# An antibody Fv against an anti-sigma factor antagonist

The target is an anti-sigma factor antagonist from Planctomycetota: MPYSLSKHGAAVVAHLTGTVSGSDWVKLIDDLDELIGRGPSRVVLDLTDLESIDSSGLGSIVQLVSRCRMRGSAVGIANPNAFVTGVLEVTRLDQWIGVSKTVDQAIADVGMTS

The starting Fv is: VH: QVQLVQSGAEVKKPGASVKVSCKASGYTFDSRRIHWVRQAPGQGLEYMGWIAGDDGVTNYAQKFQGRVTMTRDTSISTVYMEVRRLRSDDTAVYYCATYLDGSEVWGQGTLVTVSS VL: DIVMTQSPSSLSASVGDRVTITCRASQNIYIFLHWYQHEPGKAPKLLIYAASNLQGGVTSRFSGSGSGTDFTLTISTLQPEDFATYYCLQAVNGQPTFGGGTKVDIK

Computed backbone of the complex, before any changes:
């Protein structure tokens, strides 16, 4: 099980671990939808313990961001490692999604946007 | 405002190595990457890899694995890219680049000529 | 490696023309394709990121479209400063590769 969800006030934090595949991302998105419901919300992807991300995982992040923005919700990323940071840079996902060094900063940032 | 300033042109013989520097000014090294791209005369652009300025983690393109080494010196905000066992087809302009605050910043390019 | 095939390799056009350039990826790269402009003697310049997003400071004459394996760069009304070589770059999975380039020359 490569992720866990927790509520932090109005934000939901998804803590990702190890290597997450495309099917795990589908499960994560479905679980987030169920937890958040239909209203706007704030989502933080905590990448502190994520070792790597593949192309299907990147595609799933695009899907998540698109779903959240359709609801008026904000999404942020926290604390990726050096390799994942490099991937987010070359894909320009870091231009699409706010990236923060800490989970607390990411929670604050999504609370102040949208 | 970030600027990337590269070392000057180099002329090398086949079998030698070359080490190109890229100094960031207006920028304290962080988790952002310095990327390296080259272009041989009459050829297209070729991606080489990147190095993280703060912790020195590298990622090399497969073609260059084993011949390229990237290092950094955080005290002078400088990264280095070394190509070993130079061949004539390594003759190219080498660029460093970074992406910061929604903008791409490129070095001026370094011409490396490999000739006997 | 993911192979990027650009077409055409070169084209001649006049100021005011509409120009289209294509890239095809050897496998699904989702939207993770960027377009660069490169003039000899200058550094490459990012135009479009993630298939369709215009980079800040770039004129709206440039637009990008596509996803999956087929991508297009369009210059709506070619200007004198647009005569350059254009490259696509796939960035999926952290192993970027450039296409072969498309040189746009004055007719």
């Amino acid at each position: 099980m490569p992720y866990s969800l927790s509520k932090h006030g109005a934000a939901v934090v998804a803590h990702l671990t190890g290597t997450v595949s495309g099917s795990d991302w589908v499960k994560l998105i479905d679980d987030l939808d169920e937890l958040i419901g239909r209203g706007p919300s704030r989502v933080v992807l905590d990448l502190t313990d994520l070792e790597s991300i593949d192309s299907s995982g990147l595609g799933s992040i695009v899907q998540l961001v698109s779903r959240c923005r359709m609801r008026g919700s904000a999404v942020g990323i926290a604390n990726p490692n050096a390799f994942v940071t490099g991937v987010l840079e070359v894909t320009r996902l870091d231009q699409w999604i706010g990236v923060s060094k800490t989970v607390d900063q990411a929670i604050a940032d999504v609370g102040m946007t949208s | 405002q970030v600027q990337l300033v590269q070392s000057g042109a180099e002329v090398k013989k086949p079998g030698a190595s070359v080490k190109v520097s890229c100094k960031a000014s207006g920028y304290t090294f962080d988790s952002r990457r310095i990327h390296w791209v080259r272009q041989a005369p009459g050829q297209g652009l070729e991606y080489m890899g990147w190095i993280a300025g703060d912790d020195g983690v590298t990622n090399y393109a497969q073609k260059f694995q084993g011949r390229v080494t990237m290092t950094r010196d955080t005290s002078i905000s400088t990264v280095y890219m070394e190509v070993r066992r130079l061949r004539s087809d390594d003759t190219a302009v080498y660029y460093c680049a970074t992406y910061l605050d929604g903008s791409e910043v490129w070095g001026q390019g370094t011409l490396v000529t490999v000739s006997s | 490696d993911i192979v990027m095939t650009q077409s055409p390799s070169s084209l001649s056009a006049s100021v005011g023309d509409r120009v289209t350039i294509t890239c095809r990826a050897s496998q699904n790269i989702y939207i993770f394709l960027h377009w660069y402009q490169h003039e000899p003697g200058k550094a490459p310049k990012l135009l479009i990121y993630a298939a369709s997003n215009l980079q800040g400071g770039v004129t709206s004459r440039f637009s990008g479209s596509g996803s999956g394996t087929d991508f297009t760069l369009t210059i709506s009304t070619l200007q004198p400063e647009d005569f350059a070589t254009y490259y696509c770059l796939q960035a999926v999975n952290g192993q970027p590769t450039f296409g072969g380039g498309t040189k746009v020359d004055i007719k």

Antibody residues carry H: or L: for the heavy or light chain, and target residues have no prefix. Numbering is sequential along each chain and follows no antibody scheme.

The site is mostly helical. The heavy chain covers the stretch from A82 to E89, the light chain covers S55 to V62 along with V90 and T91, and both reach R92, which sits in a loop. Every structure and effect on binding described here comes from computation, not experiment.

## CDR-H1 and CDR-H2 along the A82 helix

The first design combines H:R32H and H:R33A in CDR-H1. H:R32 forms salt bridges with E89 and D94, while H:R33 hydrogen-bonds to the A82 backbone and lies against A82, T85, G86 and E89. The pair is predicted to strengthen binding and becomes the current lead.

H:H32 now hydrogen-bonds to E89, and H:A33 keeps the backbone hydrogen bond the arginine made to that residue. H:H35 meets V90, H:A52 meets A82 and L:A91 meets T91, while H:V57 leaves A82 and H:Y99 leaves Q95. Removing bulk may let the helix settle closer, though neither mutation can be credited alone.

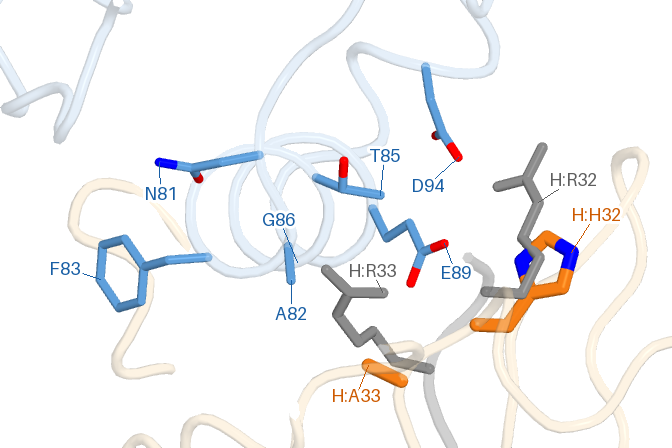
H:R32H and H:R33A near A82, E89 and D94, with old side chains in gray, new ones in orange and target residues in blue. Only one of the repeated predictions is pictured each time, with dashes for its possible hydrogen bonds; the text goes by what most predictions agree on, which may be fewer bonds.

Next come H:D55R in CDR-H2, where the aspartate only grazes A82, and L:V92I in CDR-L3, where the valine rests on S55. Predicted binding is about the same, so neither is kept. The arginine finds no steady partner and the isoleucine still rests on S55, leaving the interface much as it was.

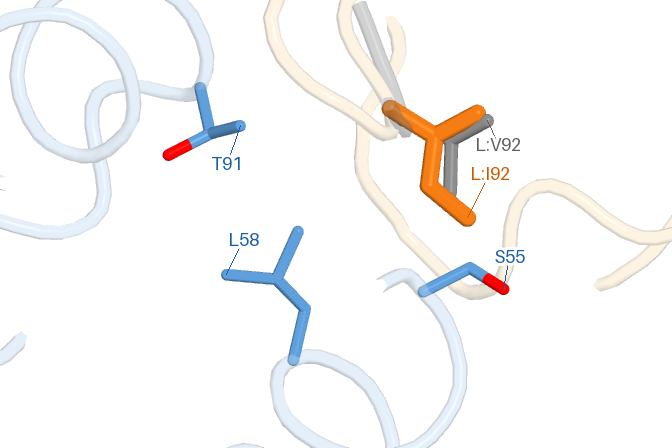
L:V92I beside S55, L58 and T91.

H:N59D changes a CDR-H2 asparagine in marginal contact with F83. This design is predicted to bind worse and is dropped. The aspartate stays at the edge of F83, and L:A91 loses T91. A charge beside a hydrophobic ring may cost more to desolvate than a neutral amide.

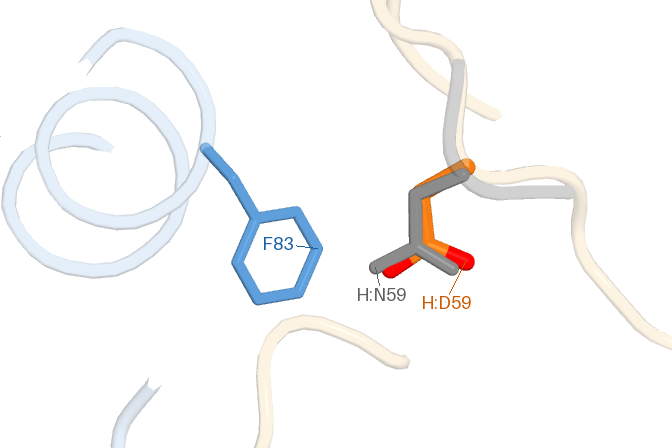
H:N59D next to F83.

The following design alters all three heavy-chain loops with H:S31D, H:A52S and H:Y99L. In the current lead, H:S31 brushes E89, H:A52 sits against A82 and H:Y99 leans on R92. The combination is predicted to bind more tightly, and all three mutations are carried forward.

H:D31 forms a salt bridge with K101, and H:L99 touches both E89 and R92. H:S52 hardly reaches A82, but H:V57 regains it, while H:H35 loses V90. The new charge pair is a plausible contributor, although this design alone cannot separate the effects.

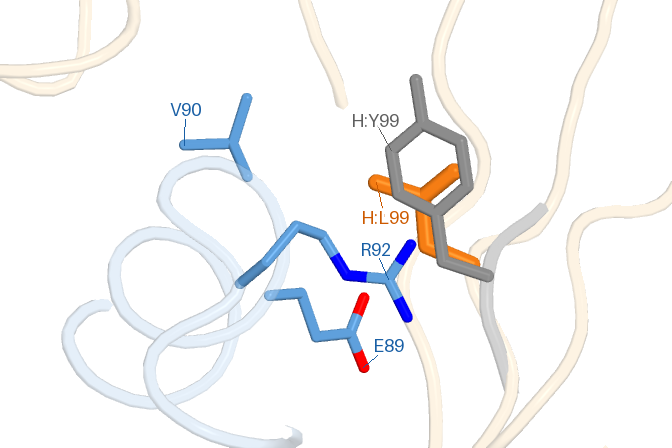
H:Y99L among E89, V90 and R92.

H:D31S puts serine back in place of the aspartate that pairs with K101. The reversion is predicted to weaken binding, so aspartate stays. Serine makes only glancing contact with E89 and K101, and H:L99 slips off E89. This isolates a contribution from H:D31, most likely through its salt bridge.

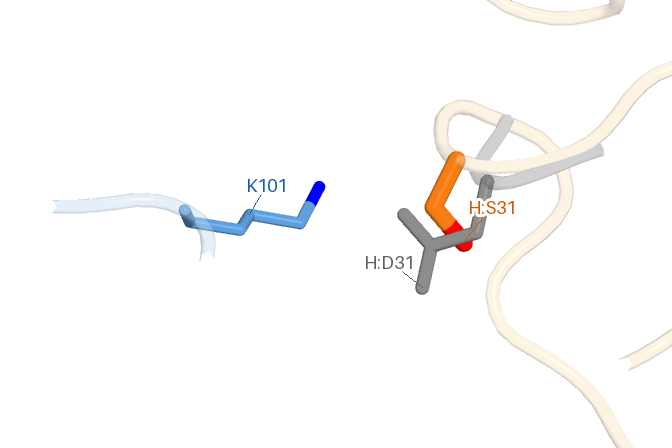
H:D31S opposite K101.

## Where the chains meet around V90 and R92

H:E104R, L:H34R and L:N93D are made together. H:E104 in CDR-H3 forms a salt bridge with R92. L:H34 in CDR-L1 hydrogen-bonds to the V90 backbone and contacts T91 and R92, whereas L:N93 in CDR-L3 has no steady partner.

The design is predicted to bind far worse and is discarded. It cannot be placed reliably on the target, so its contacts are unknown. Surrounding R92 with arginines while removing its acidic partner probably causes repulsion and crowding.

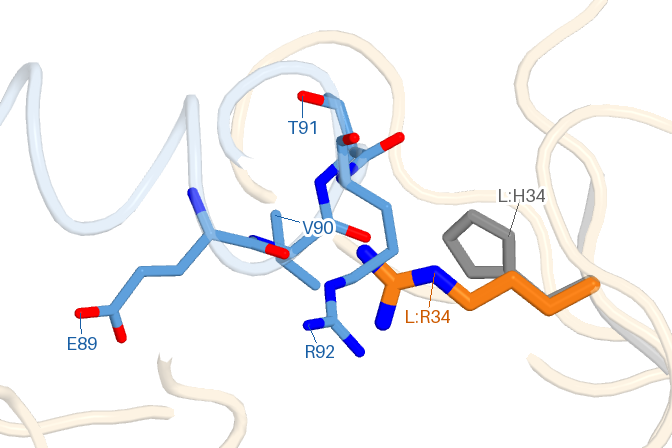
L:H34R, laid onto the earlier design's pose, near V90, T91 and R92.

Another design pairs L:H34Y, at the same histidine beside V90, T91 and R92, with L:A91H, at a CDR-L3 alanine that touches V90 and T91. These are predicted to destabilize the complex severely, and the current lead stands. Again no trustworthy binding geometry emerges. Both side chains grow, suggesting that space is tight here, though either could be responsible.

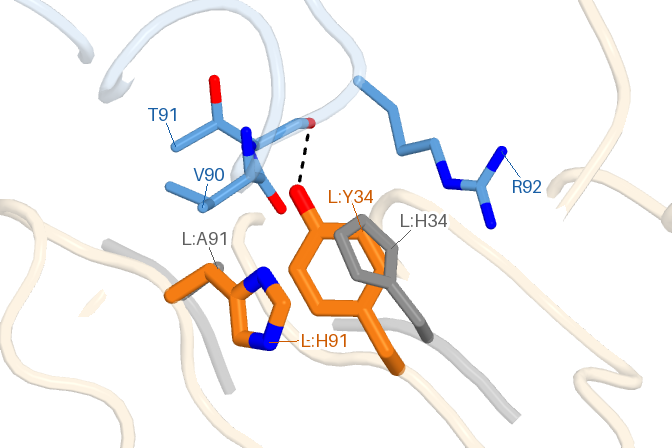
L:H34Y and L:A91H with V90, T91 and R92.

## The rim at K101, A82 and V62

H:D31Y offers K101 an aromatic ring in place of its salt-bridge partner. The mutation is predicted to be harmful and is not kept. Tyrosine does lie against the lysine, but as with serine, a neutral side chain apparently cannot replace the charge pair.

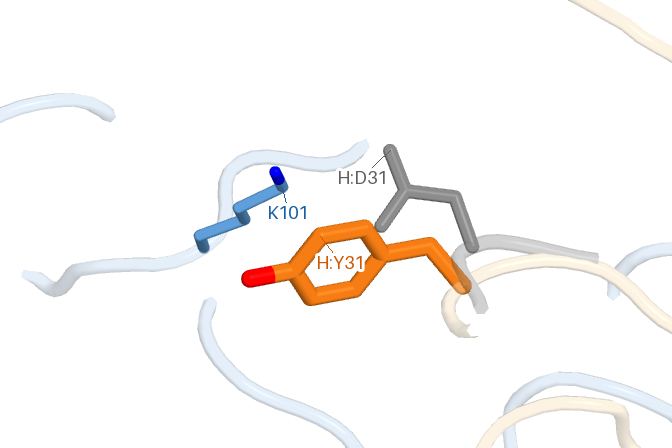
H:D31Y alongside K101.

In CDR-H2, H:S52E lengthens a serine that just reaches A82. The result is predicted to bind more weakly, so serine remains. Glutamate makes fuller contact with A82 and H:H35 regains V90, but the new carboxylate lies close to E89. Repulsion probably outweighs the added packing.

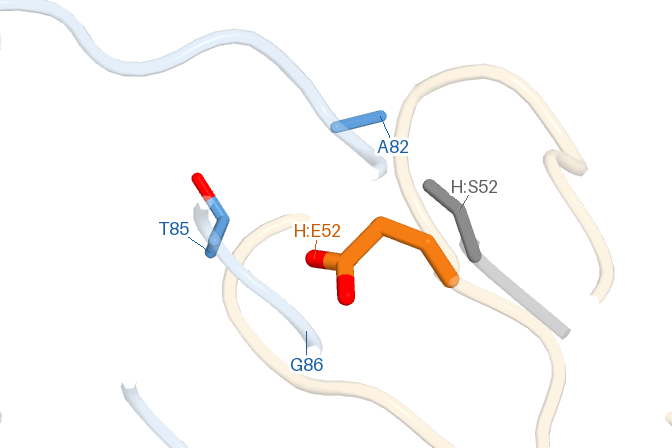
H:S52E near A82, T85 and G86.

H:N59M and L:I31N act on opposite sides of the site. In the current lead H:N59 rests against F83, and L:I31 in CDR-L1 against V62. Together they are predicted to weaken binding and are set aside. Methionine makes no steady contact and the new asparagine scarcely reaches V62, although H:H35 picks up V90. Lost packing on either hydrophobic residue could explain the result.

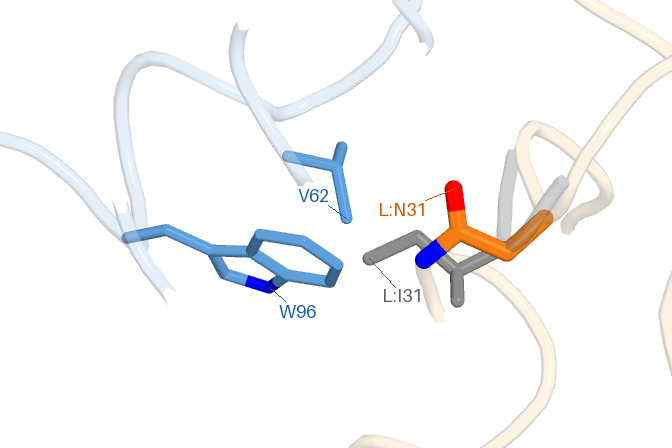
L:I31N beside V62 and W96.

## CDR-H3 and the loops around it

The next design carries H:E104W, L:Y30Q and L:V92H. These replace the glutamate paired with R92, a CDR-L1 tyrosine lying over G59 and the valine on S55. It is predicted to bind much more weakly and is rejected.

L:Q30 hydrogen-bonds to the G59 backbone and L:H92 keeps S55, but the tryptophan has no steady target contact. H:A33 also loses its backbone bond to E89, and H:V57 loses A82. The missing R92 salt bridge is the leading suspect, though it is not tested alone.

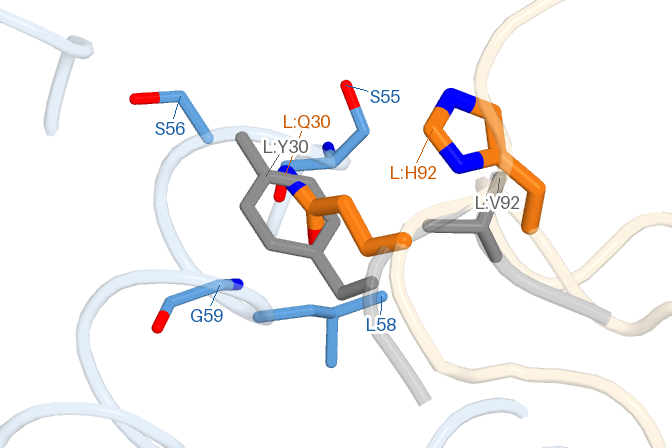
L:Y30Q and L:V92H near S55, S56, L58 and G59.

H:D54Y changes a CDR-H2 aspartate at the fringe of A82, and H:L99R accompanies it at the leucine against E89 and R92. This pair is predicted to destabilize the complex, so the current lead is unchanged. The tyrosine remains peripheral. H:R99 keeps the leucine's contacts and adds a hydrogen bond to the E89 backbone and a salt bridge with D94. It also brings positive charge close to R92, which may cost more than those bonds return.

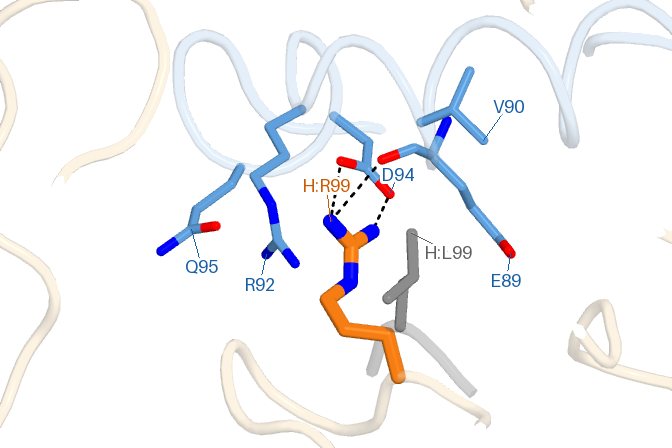
H:L99R among E89, R92 and D94.

H:E104D shortens the acidic partner of R92 by one methylene. It is predicted to bind better and becomes the current lead. The salt bridge persists, H:D54 closes on A82 and L:I31 reaches W96, while H:L99 loses E89. The shorter side chain may hold R92 in a way that seats the whole Fv more comfortably, but the contacts give no definite explanation.

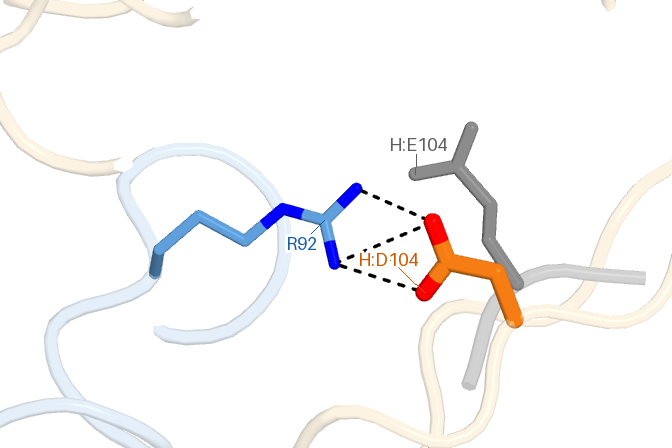
H:E104D facing R92.

## The light-chain edge near S55 and G59

L:Y30L, L:N53S and L:V92F replace the tyrosine over G59, a CDR-L2 asparagine skimming W96 and the valine on S55. The set is predicted to be harmless but no improvement, and is not adopted. Leucine only grazes G59, serine still skims W96 and phenylalanine keeps S55. Contacts appear between H:H35 and V90, H:L99 and E89, and L:A50 and W96, with no evident net benefit.

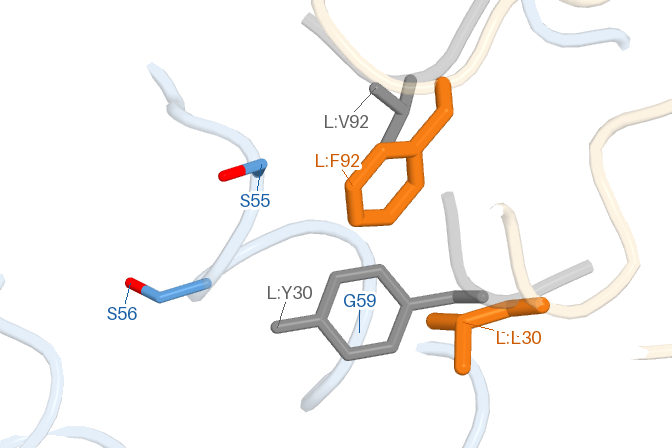
L:Y30L and L:V92F by S55, S56 and G59.

L:Y30L on its own again removes the ring over G59. Predicted binding is essentially unchanged, and tyrosine is retained. Leucine lightly brushes S55 and G59, and L:V92 loses S55, suggesting that packing along this edge contributes little.

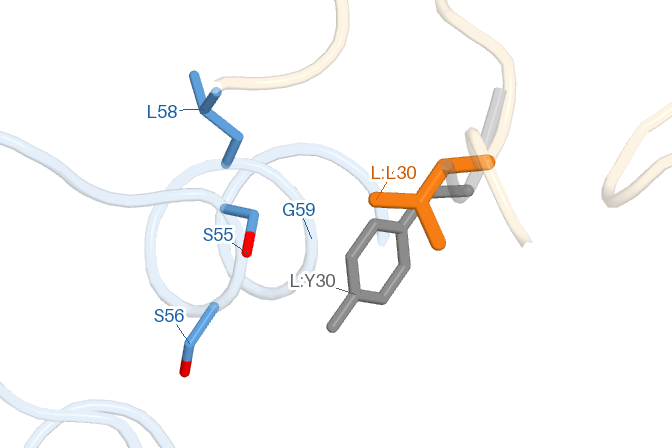
L:Y30L with S55, S56, L58 and G59.

## The interface as a whole

The best design carries H:S31D, H:R32H, H:R33A, H:A52S, H:Y99L and H:E104D, with the light chain unchanged. Its interface is modelled with confidence, and it is predicted to bind far better than the starting Fv.

Its sequence is: VH: QVQLVQSGAEVKKPGASVKVSCKASGYTFDDHAIHWVRQAPGQGLEYMGWISGDDGVTNYAQKFQGRVTMTRDTSISTVYMEVRRLRSDDTAVYYCATLLDGSDVWGQGTLVTVSS VL: DIVMTQSPSSLSASVGDRVTITCRASQNIYIFLHWYQHEPGKAPKLLIYAASNLQGGVTSRFSGSGSGTDFTLTISTLQPEDFATYYCLQAVNGQPTFGGGTKVDIK

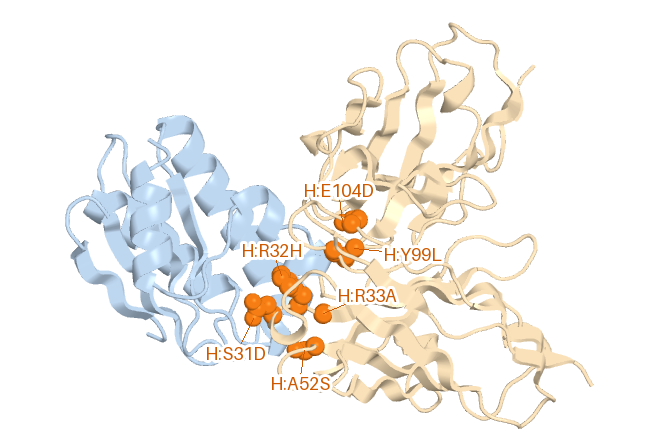
The final complex, with the target in pale blue, the Fv in pale orange and side chains that differ from the start as orange spheres.

The predictions most clearly favor acidic partners for the target's basic loop residues: aspartate at H:31 for K101, and aspartate over glutamate at H:104 for R92. Near E89 they favor histidine at H:32 with alanine at H:33, and accommodate leucine at H:99, though these were introduced only in combinations.

The favored designs also keep L:H34 and the small L:A91 against V90 and T91, neutral H:N59 beside F83 and hydrophobic L:I31 on V62. H:W50 on F83 and L:F32 on L58, V62 and L93 supply aromatic packing in the model but were never varied. L:30 and L:92 appear to tolerate other hydrophobic side chains.

The predictions argue against acids at H:52 or H:59 and, on the evidence of combined mutations, against positive charge near R92 or added bulk around V90. An extra contact is unlikely to pay if it brings like charges together.